# Fitting a nanobody to a Sphingomonas TNase-like protein

The target is a TNase-like domain-containing protein from an unclassified Sphingomonas, possibly just one domain of it. The site combines helical surface with neighboring loops, including the end of the chain.

Target sequence: MATAAGVASAASTAAAAASALSGGKAVSARFTICGHAKRIDCMVDGDTFWMAGTKIRIADIDTPETHPPRCASEARAGKAATLEMQALLNAGPFTLVPIKRDVDRYGRKLRIVERDGKSLGEALVRTGLARRYGGGKRAPWCRTGWF

Starting nanobody: QVQLVESGGGLVQAGGSLRLSCAASGLTLSDYYMAWFRRAPGKEREFVAAINGATGVTYYADSVKGRFTISRDHAKNTVSLQMNSLRPEDTAVYYCAAKKLGSFSLYDRPEGYNYWGQGTRVTVSA

A model of the two together, with the target as the first chain:
Amino acid sequence: MATAAGVASAASTAAAAASALSGGKAVSARFTICGHAKRIDCMVDGDTFWMAGTKIRIADIDTPETHPPRCASEARAGKAATLEMQALLNAGPFTLVPIKRDVDRYGRKLRIVERDGKSLGEALVRTGLARRYGGGKRAPWCRTGWF
Amino acid sequence: QVQLVESGGGLVQAGGSLRLSCAASGLTLSDYYMAWFRRAPGKEREFVAAINGATGVTYYADSVKGRFTISRDHAKNTVSLQMNSLRPEDTAVYYCAAKKLGSFSLYDRPEGYNYWGQGTRVTVSA
Repeated sequence: MATAAGVASAASTAAAAASALSGGKAVSARFTICGHAKRIDCMVDGDTFWMAGTKIRIADIDTPETHPPRCASEARAGKAATLEMQALLNAGPFTLVPIKRDVDRYGRKLRIVERDGKSLGEALVRTGLARRYGGGKRAPWCRTGWF
Repeated sequence: QVQLVESGGGLVQAGGSLRLSCAASGLTLSDYYMAWFRRAPGKEREFVAAINGATGVTYYADSVKGRFTISRDHAKNTVSLQMNSLRPEDTAVYYCAAKKLGSFSLYDRPEGYNYWGQGTRVTVSA
């Protein structure tokens, strides 16, 4: 008798979904907004999230700061960016594409998040809630005219 | 040419419900934030609700959160605002607006919206 029970074992391992932190494999999770509970699969802000207990920085973008924001307009924009990236990640499987540097000085894994060969960071840039980031200075979010 | 046409306004008793609709033409919803703003007599326009047409993420002013629901229908190219538990303070002209994704202003700033409907009047009586 072939066992149907073996089919469910792959879905029960959080480590399998996060194995190698993608490395080109499609992964998925249901992301919440991070609260005070132990962080497994949750959003910190629009460019930072936890997956399988590992903190990931989305390397190709910069989003408004939420902890703490520097002004009220940055707070609103940062919350919007967080919700939009949450929606993008929850919409289906994605890949975590490594860059040359694997971990930043804060211990966050550096990844580009892709779906169908396209960056989800770029999708957030197209909404106006993120800027492309490749190093160098980060522009402030609190100046008049940006929001 | 982009055109936004609101409908569904009217007179309703406090505690009642009303559903507004915004028919869009000349644009694809998934390229825009779609929003409702309102203007009460003697006041400036205020943000009510918005939806990102691409992602479906919704945003609400604190004054309407829990009572109003914005939604979109890609097949009909419409945006709707379900208004429940209406209060006299909700009395206003309600405007549908569209803002191109990627523009500089945030979803709650009327100055950033490219296209506006003519408005539909909502009156909530005590």

None of these binders has been made or tested; all structures and outcomes are computed. Numbering is sequential along each chain and follows no antibody scheme.

On the target, the site runs along a helix from Arg76 to Leu88, across Arg126 to Leu129, and onto the tail of Gly145, Trp146 and Phe147. The nanobody's three binding loops are CDR1, CDR2 and CDR3. Every mutation is in the nanobody, and each round starts from the baseline, the best design so far.

## CDR2 and CDR3 across the site

Round 1. Is predicted binding diminished in the variant with p.Tyr59Leu and p.Tyr107Ala?

Result: Yes, greatly. In the baseline, both tyrosines rest on target Ala80, and Tyr59 hydrogen-bonds to target Glu84. The variant cannot be placed reliably, plausibly because it lacks both rings and that hydrogen bond's donor.

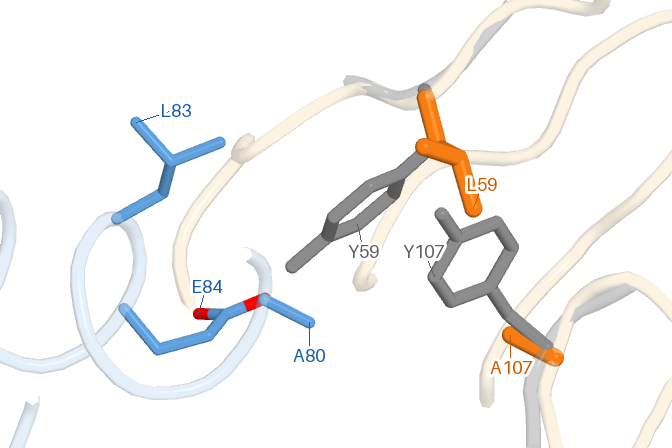
Mutations p.Tyr59Leu and p.Tyr107Ala laid onto the earlier pose, with old side chains gray, new ones orange, and target Ala80, Leu83 and Glu84 blue. Only one of the repeated predictions is pictured each time, with dashes for its possible hydrogen bonds; the description keeps to bonds found in a majority of the models.

Round 2. Do p.Val57Asn and p.Phe104Met tend to improve or spoil binding?

Result: They are predicted to spoil it badly. Binder Val57 normally lies against target Leu83 and Glu84, and binder Phe104 against target Trp146. No dependable pose emerges. Polar asparagine may suit the leucine poorly, though losing the ring could matter too.

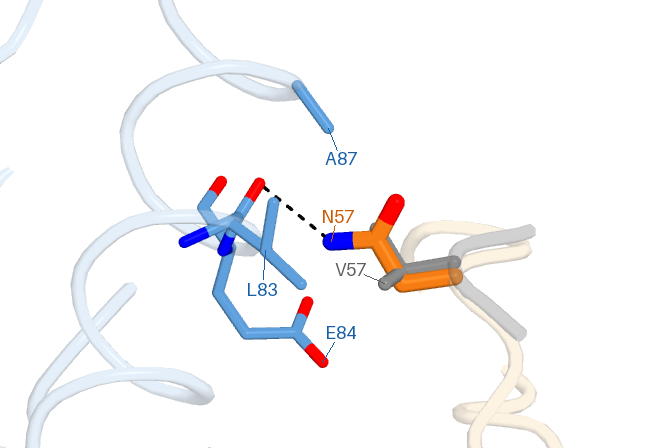
Mutation p.Val57Asn beside target Leu83, Glu84 and Ala87.

Round 3. Would p.Leu101Val and p.Phe104Arg hurt how this binder sticks?

Result: No, they should help, and both join the baseline. Leu101 only grazes target Arg126 and Thr127, whereas valine settles against Thr127. Arg104 keeps the contact with target Trp146, and a positive charge can pair favorably with an aromatic ring. Either mutation could supply the gain.

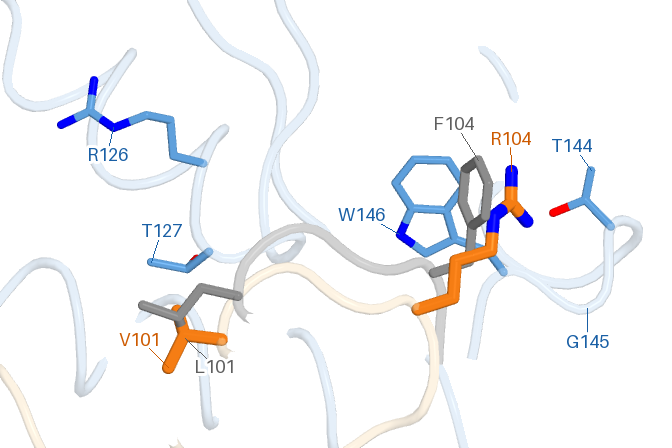
Mutations p.Phe104Arg and p.Leu101Val with target Arg126, Thr127 and Trp146.

## Around target Arg76, Glu84 and Arg126

Round 4. How does the variant with p.Tyr33Gln and p.Asp108Trp bind compared with the baseline?

Result: Far more weakly, by prediction. Trp108 lies against target Ser73, Arg76 and Ala77, but cannot replace aspartate's salt bridge to Arg76. Gln33 loses tyrosine's faint touch on target Glu84 and Leu129. The pose shifts, with binder Leu106 leaving Arg76. The added bulk probably fails to repay the lost charge pair.

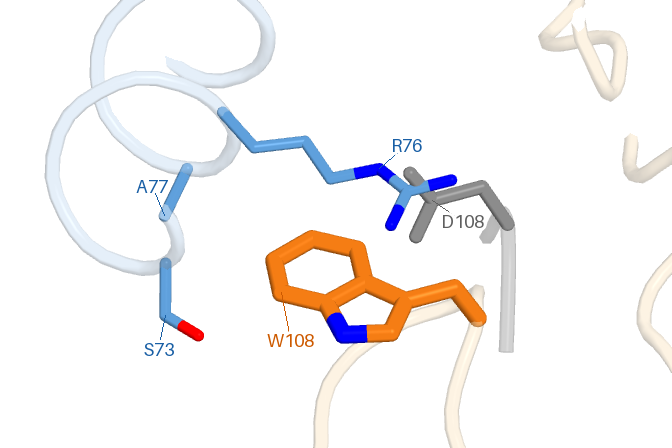
Mutation p.Asp108Trp with target Ser73, Arg76 and Ala77.

Round 5. Do p.Tyr33Asn and p.Gly102Asp raise, lower or preserve binding?

Result: They lower predicted binding. Asn33 finds no lasting partner. Asp102 leans on target Arg126, but glycine's backbone hydrogen bond to target Thr127 disappears, as does binder Val101's packing there. A side chain at 102 may disturb the loop's close fit.

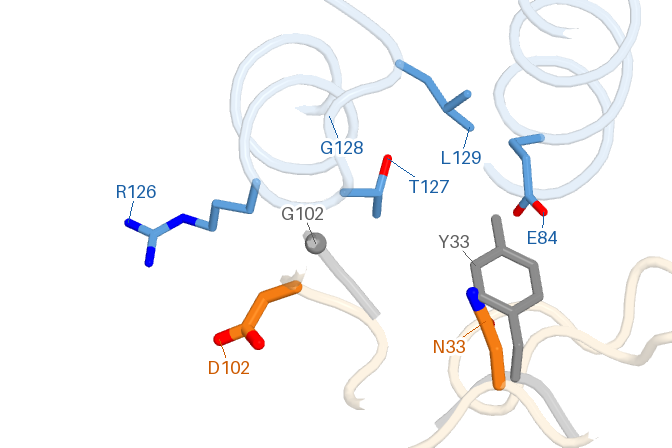
Mutations p.Gly102Asp and p.Tyr33Asn with target Glu84, Arg126 and Thr127.

Round 6. What is the predicted effect of p.Thr55Ser and p.Arg104Phe on binding?

Result: Negative. Ser55 keeps the hydrogen bond to target Glu84, Phe104 still meets target Trp146, and binder Arg109 even gains contact with target Phe147. The contacts do not explain the drop. Together with round 3, it hints that arginine beats phenylalanine at 104, though neither round isolates that swap.

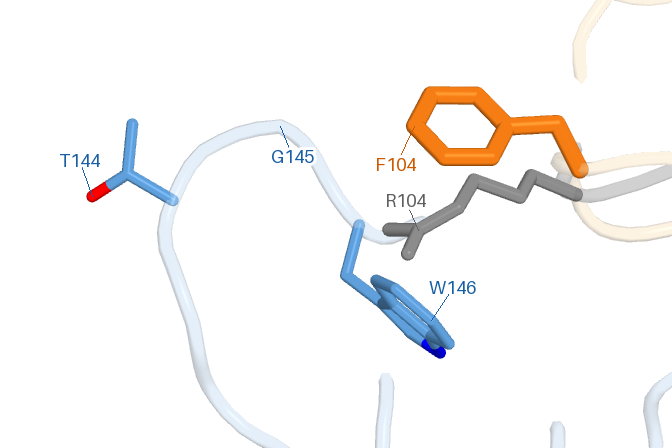
Mutation p.Arg104Phe beside target Thr144, Gly145 and Trp146.

## Packing along the helix and tail

Round 7. Is modelled binding diminished by p.Tyr33Arg, p.Val57Ser and p.Arg104Met?

Result: Yes, severely. The baseline residues brush target Glu84 and Leu129, cover Leu83 and Glu84, and rest on Trp146, respectively. The variant has no trustworthy pose. As in round 2, a polar residue at 57 comes with methionine at 104, so their effects remain entangled.

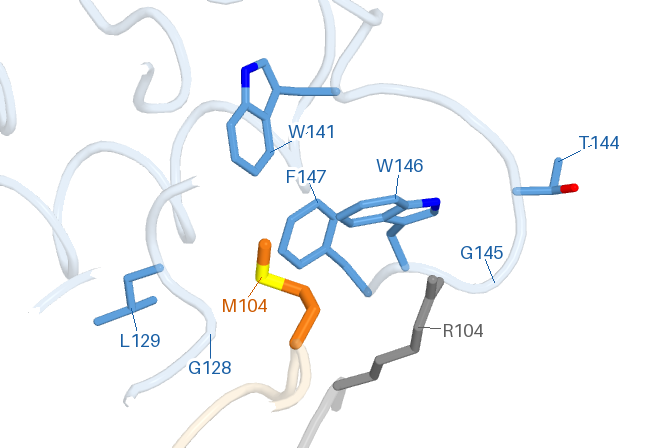
Mutation p.Arg104Met with target Leu129, Trp141, Trp146 and Phe147.

Round 8. Are p.Gly102His and p.Leu106Tyr likely to improve or spoil binding?

Result: They are expected to spoil it badly. In the baseline, Gly102 bonds to target Thr127's backbone, and Leu106 nestles among target Arg76, Ala77 and Phe147. Rings may crowd both spots, but the variant's placement is too uncertain to tell.

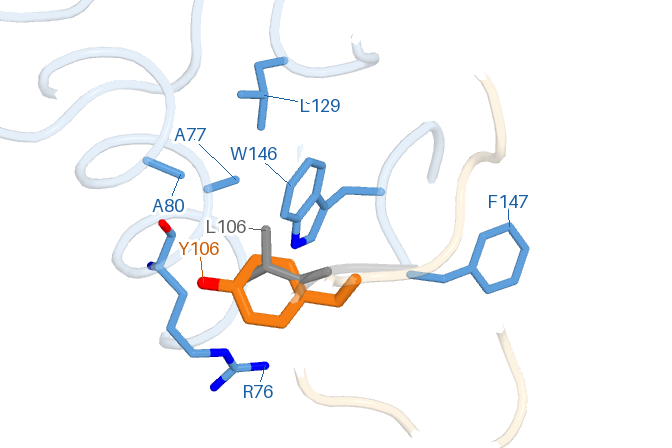
Mutation p.Leu106Tyr with target Arg76, Ala77 and Phe147.

Round 9. Would p.Asn52His and p.Val57Lys hurt the nanobody's grip?

Result: Yes, they are predicted to hurt a lot. Binder Asn52 touches and hydrogen-bonds to target Glu84, while binder Val57 covers Leu83 and Glu84. No convincing complex forms with the replacements. Lysine might seem a natural partner for glutamate, but this spot may need compact shapes more than charge.

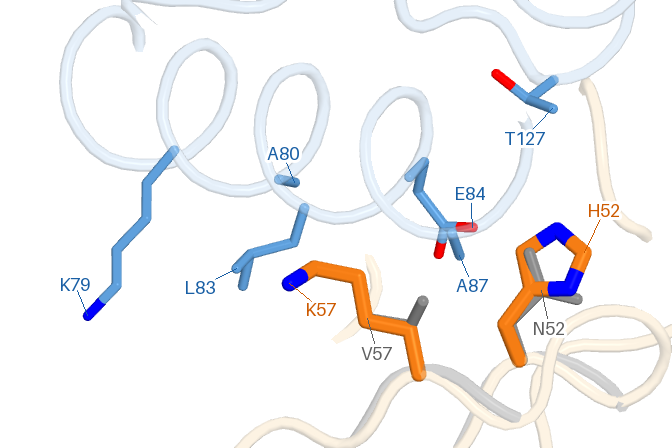
Mutations p.Val57Lys and p.Asn52His laid onto the earlier pose, near target Lys79, Leu83 and Glu84.

Round 10. How does binding with p.Gly102Trp, p.Leu106Met and p.Tyr107Trp compare with the baseline?

Result: It is computed to be much weaker. Trp102 lies against target Arg126, and its backbone bond moves there from Thr127. Met106 keeps target Ala77 and Phe147 but loses Arg76, while Trp107 still covers target Ala80. Much of the interface survives, so the contacts only partly explain such a large drop.

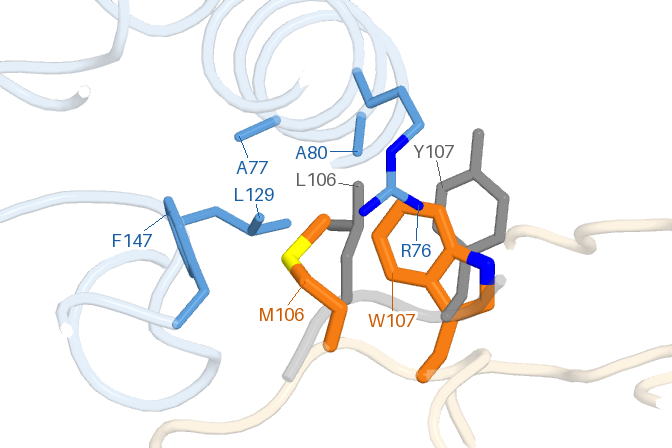
Mutations p.Leu106Met and p.Tyr107Trp with target Arg76, Ala77, Ala80 and Phe147.

## The Arg126 patch

Round 11. Do p.Ala54Leu, p.Val101Phe and p.Arg104Trp raise, lower or preserve binding?

Result: They raise predicted binding, and all three enter the baseline. Phe101 spans target Arg126 and Thr127, where valine reaches only Thr127. Leu54 skims the same patch, which alanine does not steadily reach, and Trp104 rests on target Gly145 instead of Trp146.

CDR1 also engages: Asp31 forms a salt bridge with target Arg126, and Tyr33 touches and hydrogen-bonds to target Glu84, which loses its bond to binder Thr55. The wider footprint may explain the gain, but no single mutation can claim it.

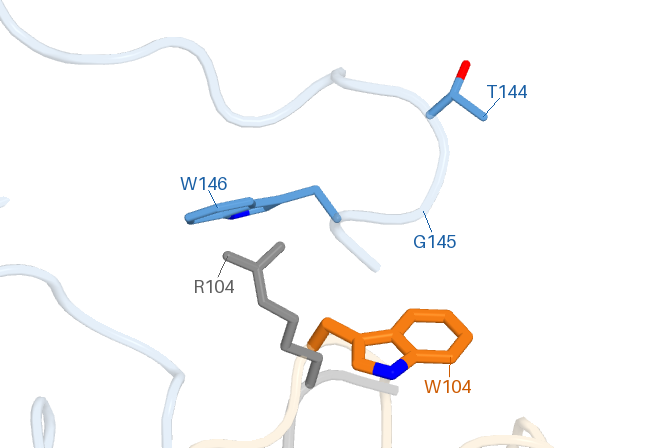
Mutation p.Arg104Trp beside target Thr144, Gly145 and Trp146.

Round 12. How do p.Ser30Thr, p.Asp31Leu and p.Gly102Asp affect modelled binding?

Result: Negatively. Target Arg126 loses its light touch from binder Ser30, its salt bridge with Asp31 and its backbone bond with Gly102. The new Asp102 merely skirts that patch, and binder Tyr33 and Trp104 lose their holds too. An acid at 102 apparently cannot stand in for the one at 31.

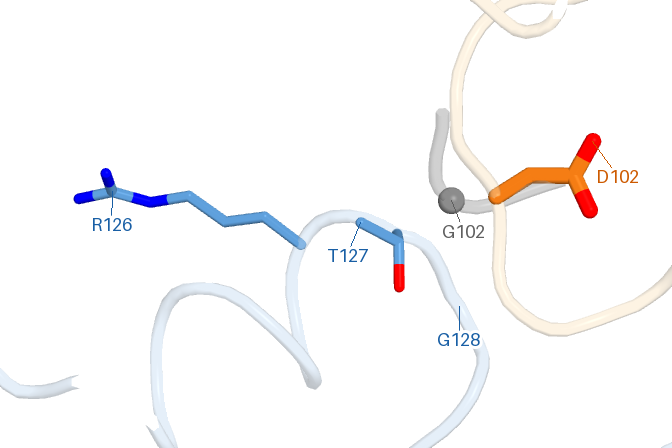
Mutation p.Gly102Asp with target Arg126, Thr127 and Gly128.

## The helix from Arg76 to Glu84

Round 13. Is predicted binding diminished with p.Val57Met and p.Asp108Glu?

Result: Yes, sharply. Both mutations preserve chemical character but lengthen the side chain. With no reliable pose, one can only infer that Val57's fit on target Leu83 and Glu84, Asp108's salt bridge to target Arg76, or both, depend on reach.

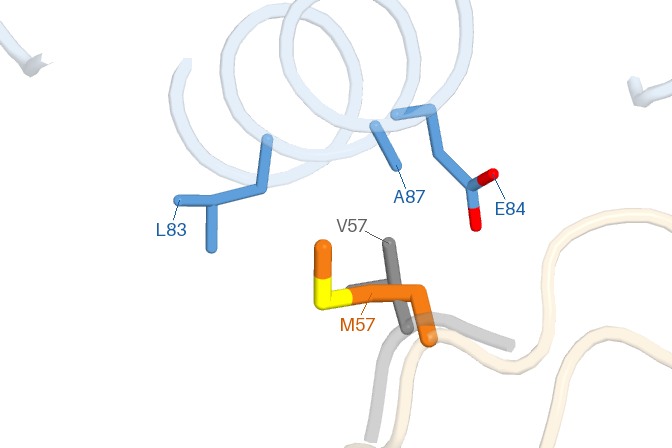
Mutation p.Val57Met beside target Leu83, Glu84 and Ala87.

Round 14. Do p.Ser30Tyr and p.Leu106Thr tend to improve binding or spoil it?

Result: They spoil predicted binding by a wide margin. Tyr30, like serine, hardly reaches target Arg126. Thr106 retains target Phe147 but loses Arg76 and Ala77, and binder Tyr33 stops packing against target Glu84. The shorter, more polar threonine is the likelier cause, since it covers less of leucine's site.

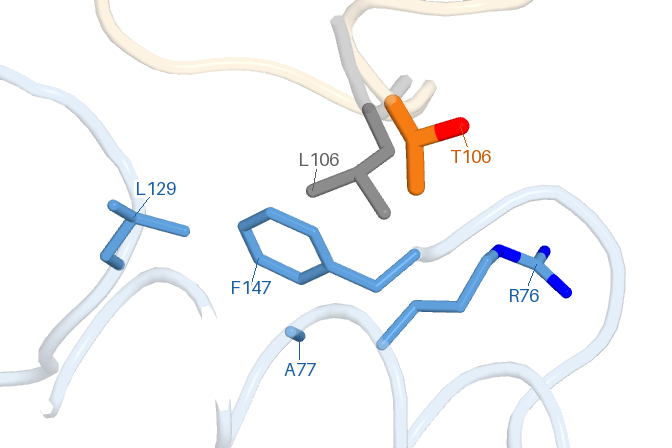
Mutation p.Leu106Thr with target Arg76, Ala77 and Phe147.

## The Trp146 tail and the Glu84 region

Round 15. Would p.Trp104Arg and p.Ser105Arg hurt how the binder holds on?

Result: No, they should help, and both are carried forward. Where tryptophan simply rests on target Gly145, Arg104 hydrogen-bonds to its backbone and lies against Trp146. Position 105 goes from brushing target Trp146 and Phe147 to a backbone-to-backbone bond with Trp146. That bond needs no particular side chain, so Arg105 may act by shaping the loop.

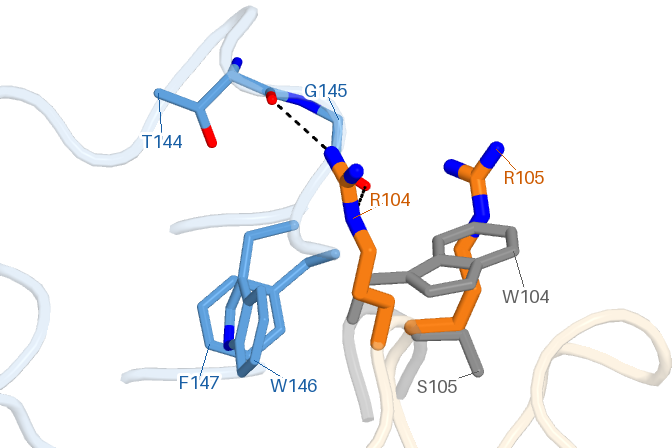
Mutations p.Trp104Arg and p.Ser105Arg with target Gly145, Trp146 and Phe147.

Round 16. How does the variant with p.Tyr59Ile, p.Arg104Tyr and p.Arg105Ile bind relative to the baseline?

Result: Much more weakly, the prediction says. No credible pose appears. Isoleucine cannot reproduce Tyr59's hydrogen bond to target Glu84 and lacks its ring for covering Ala80. Replacing both arginines may also undo the bonds to target Gly145 and Trp146.

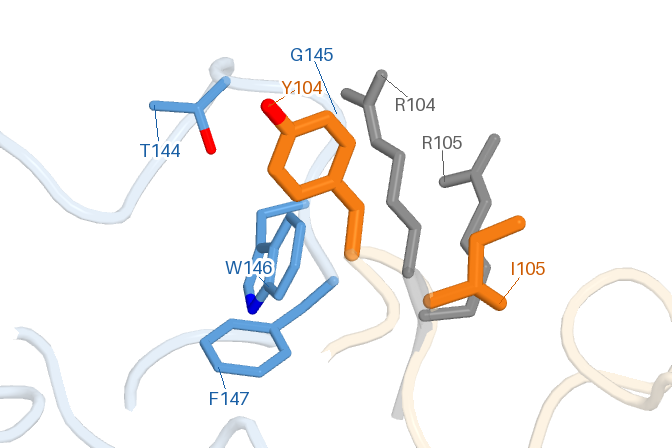
Mutations p.Arg104Tyr and p.Arg105Ile laid onto the earlier pose, near target Gly145, Trp146 and Phe147.

Round 17. Do p.Thr55His and p.Phe101Gln raise, lower or preserve binding?

Result: They roughly preserve predicted binding, and the baseline stays. His55 keeps threonine's contact with target Leu88, adds Ala87 and Glu84, and hydrogen-bonds to the latter. Gln101 holds target Thr127 but releases Arg126, which also loses its salt bridge to binder Asp31. The gains and losses may cancel.

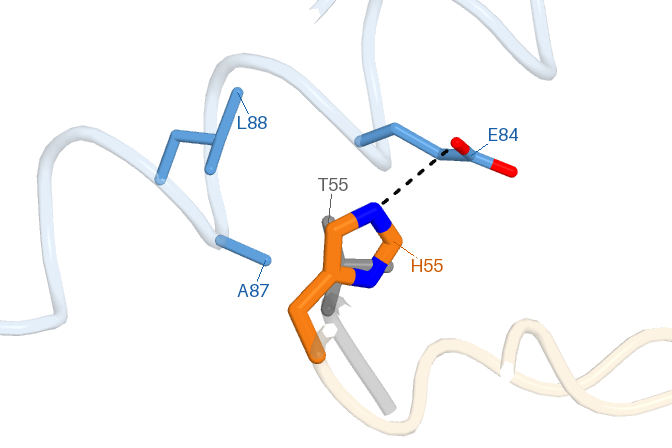
Mutation p.Thr55His with target Glu84, Ala87 and Leu88.

## The whole interface

The best design comes from round 15. It differs from the start by p.Ala54Leu, p.Leu101Phe, p.Phe104Arg and p.Ser105Arg, and is predicted to bind far better, with a confidently modelled interface.

Its sequence: QVQLVESGGGLVQAGGSLRLSCAASGLTLSDYYMAWFRRAPGKEREFVAAINGLTGVTYYADSVKGRFTISRDHAKNTVSLQMNSLRPEDTAVYYCAAKKFGSRRLYDRPEGYNYWGQGTRVTVSA

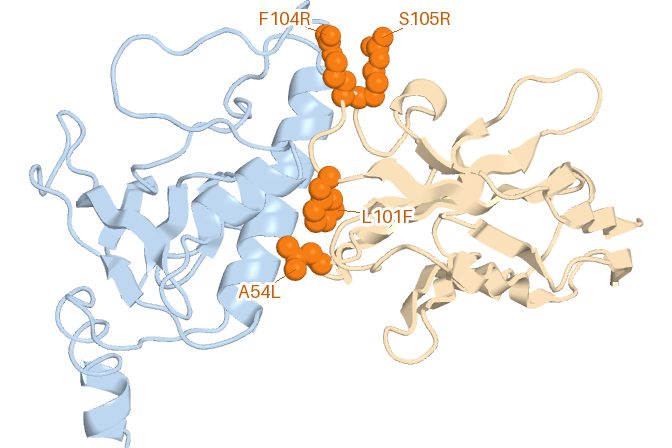
The whole final complex, with the target pale blue, the binder pale orange and side chains that differ from the start as orange spheres.

What does this target want? Mutations always come in groups here, so each position's preference is an inference. Along the helix, the predictions favor hydrogen-bond donors around target Glu84, namely binder Tyr33, Asn52 and Tyr59, with compact, nonpolar Val57 against target Leu83. Near target Arg76, they favor a short acid at binder position 108 and a leucine at 106 that also reaches target Ala77 and Phe147.

At target Arg126 and Thr127, the favored binder residues are Asp31 for the salt bridge, Phe101 for broad packing and Gly102 for a close backbone approach. Positions 55 and 101 appear to allow some variety. At the target's tail, the predictions favor arginines at binder positions 104 and 105, bonding to the backbone of Gly145 and Trp146.

The changes to avoid are those found only in poorer variants, chiefly a side chain at 102, a polar or longer residue at 57, and replacements for binder Tyr33, Tyr59, Leu106, Tyr107 or Asp108.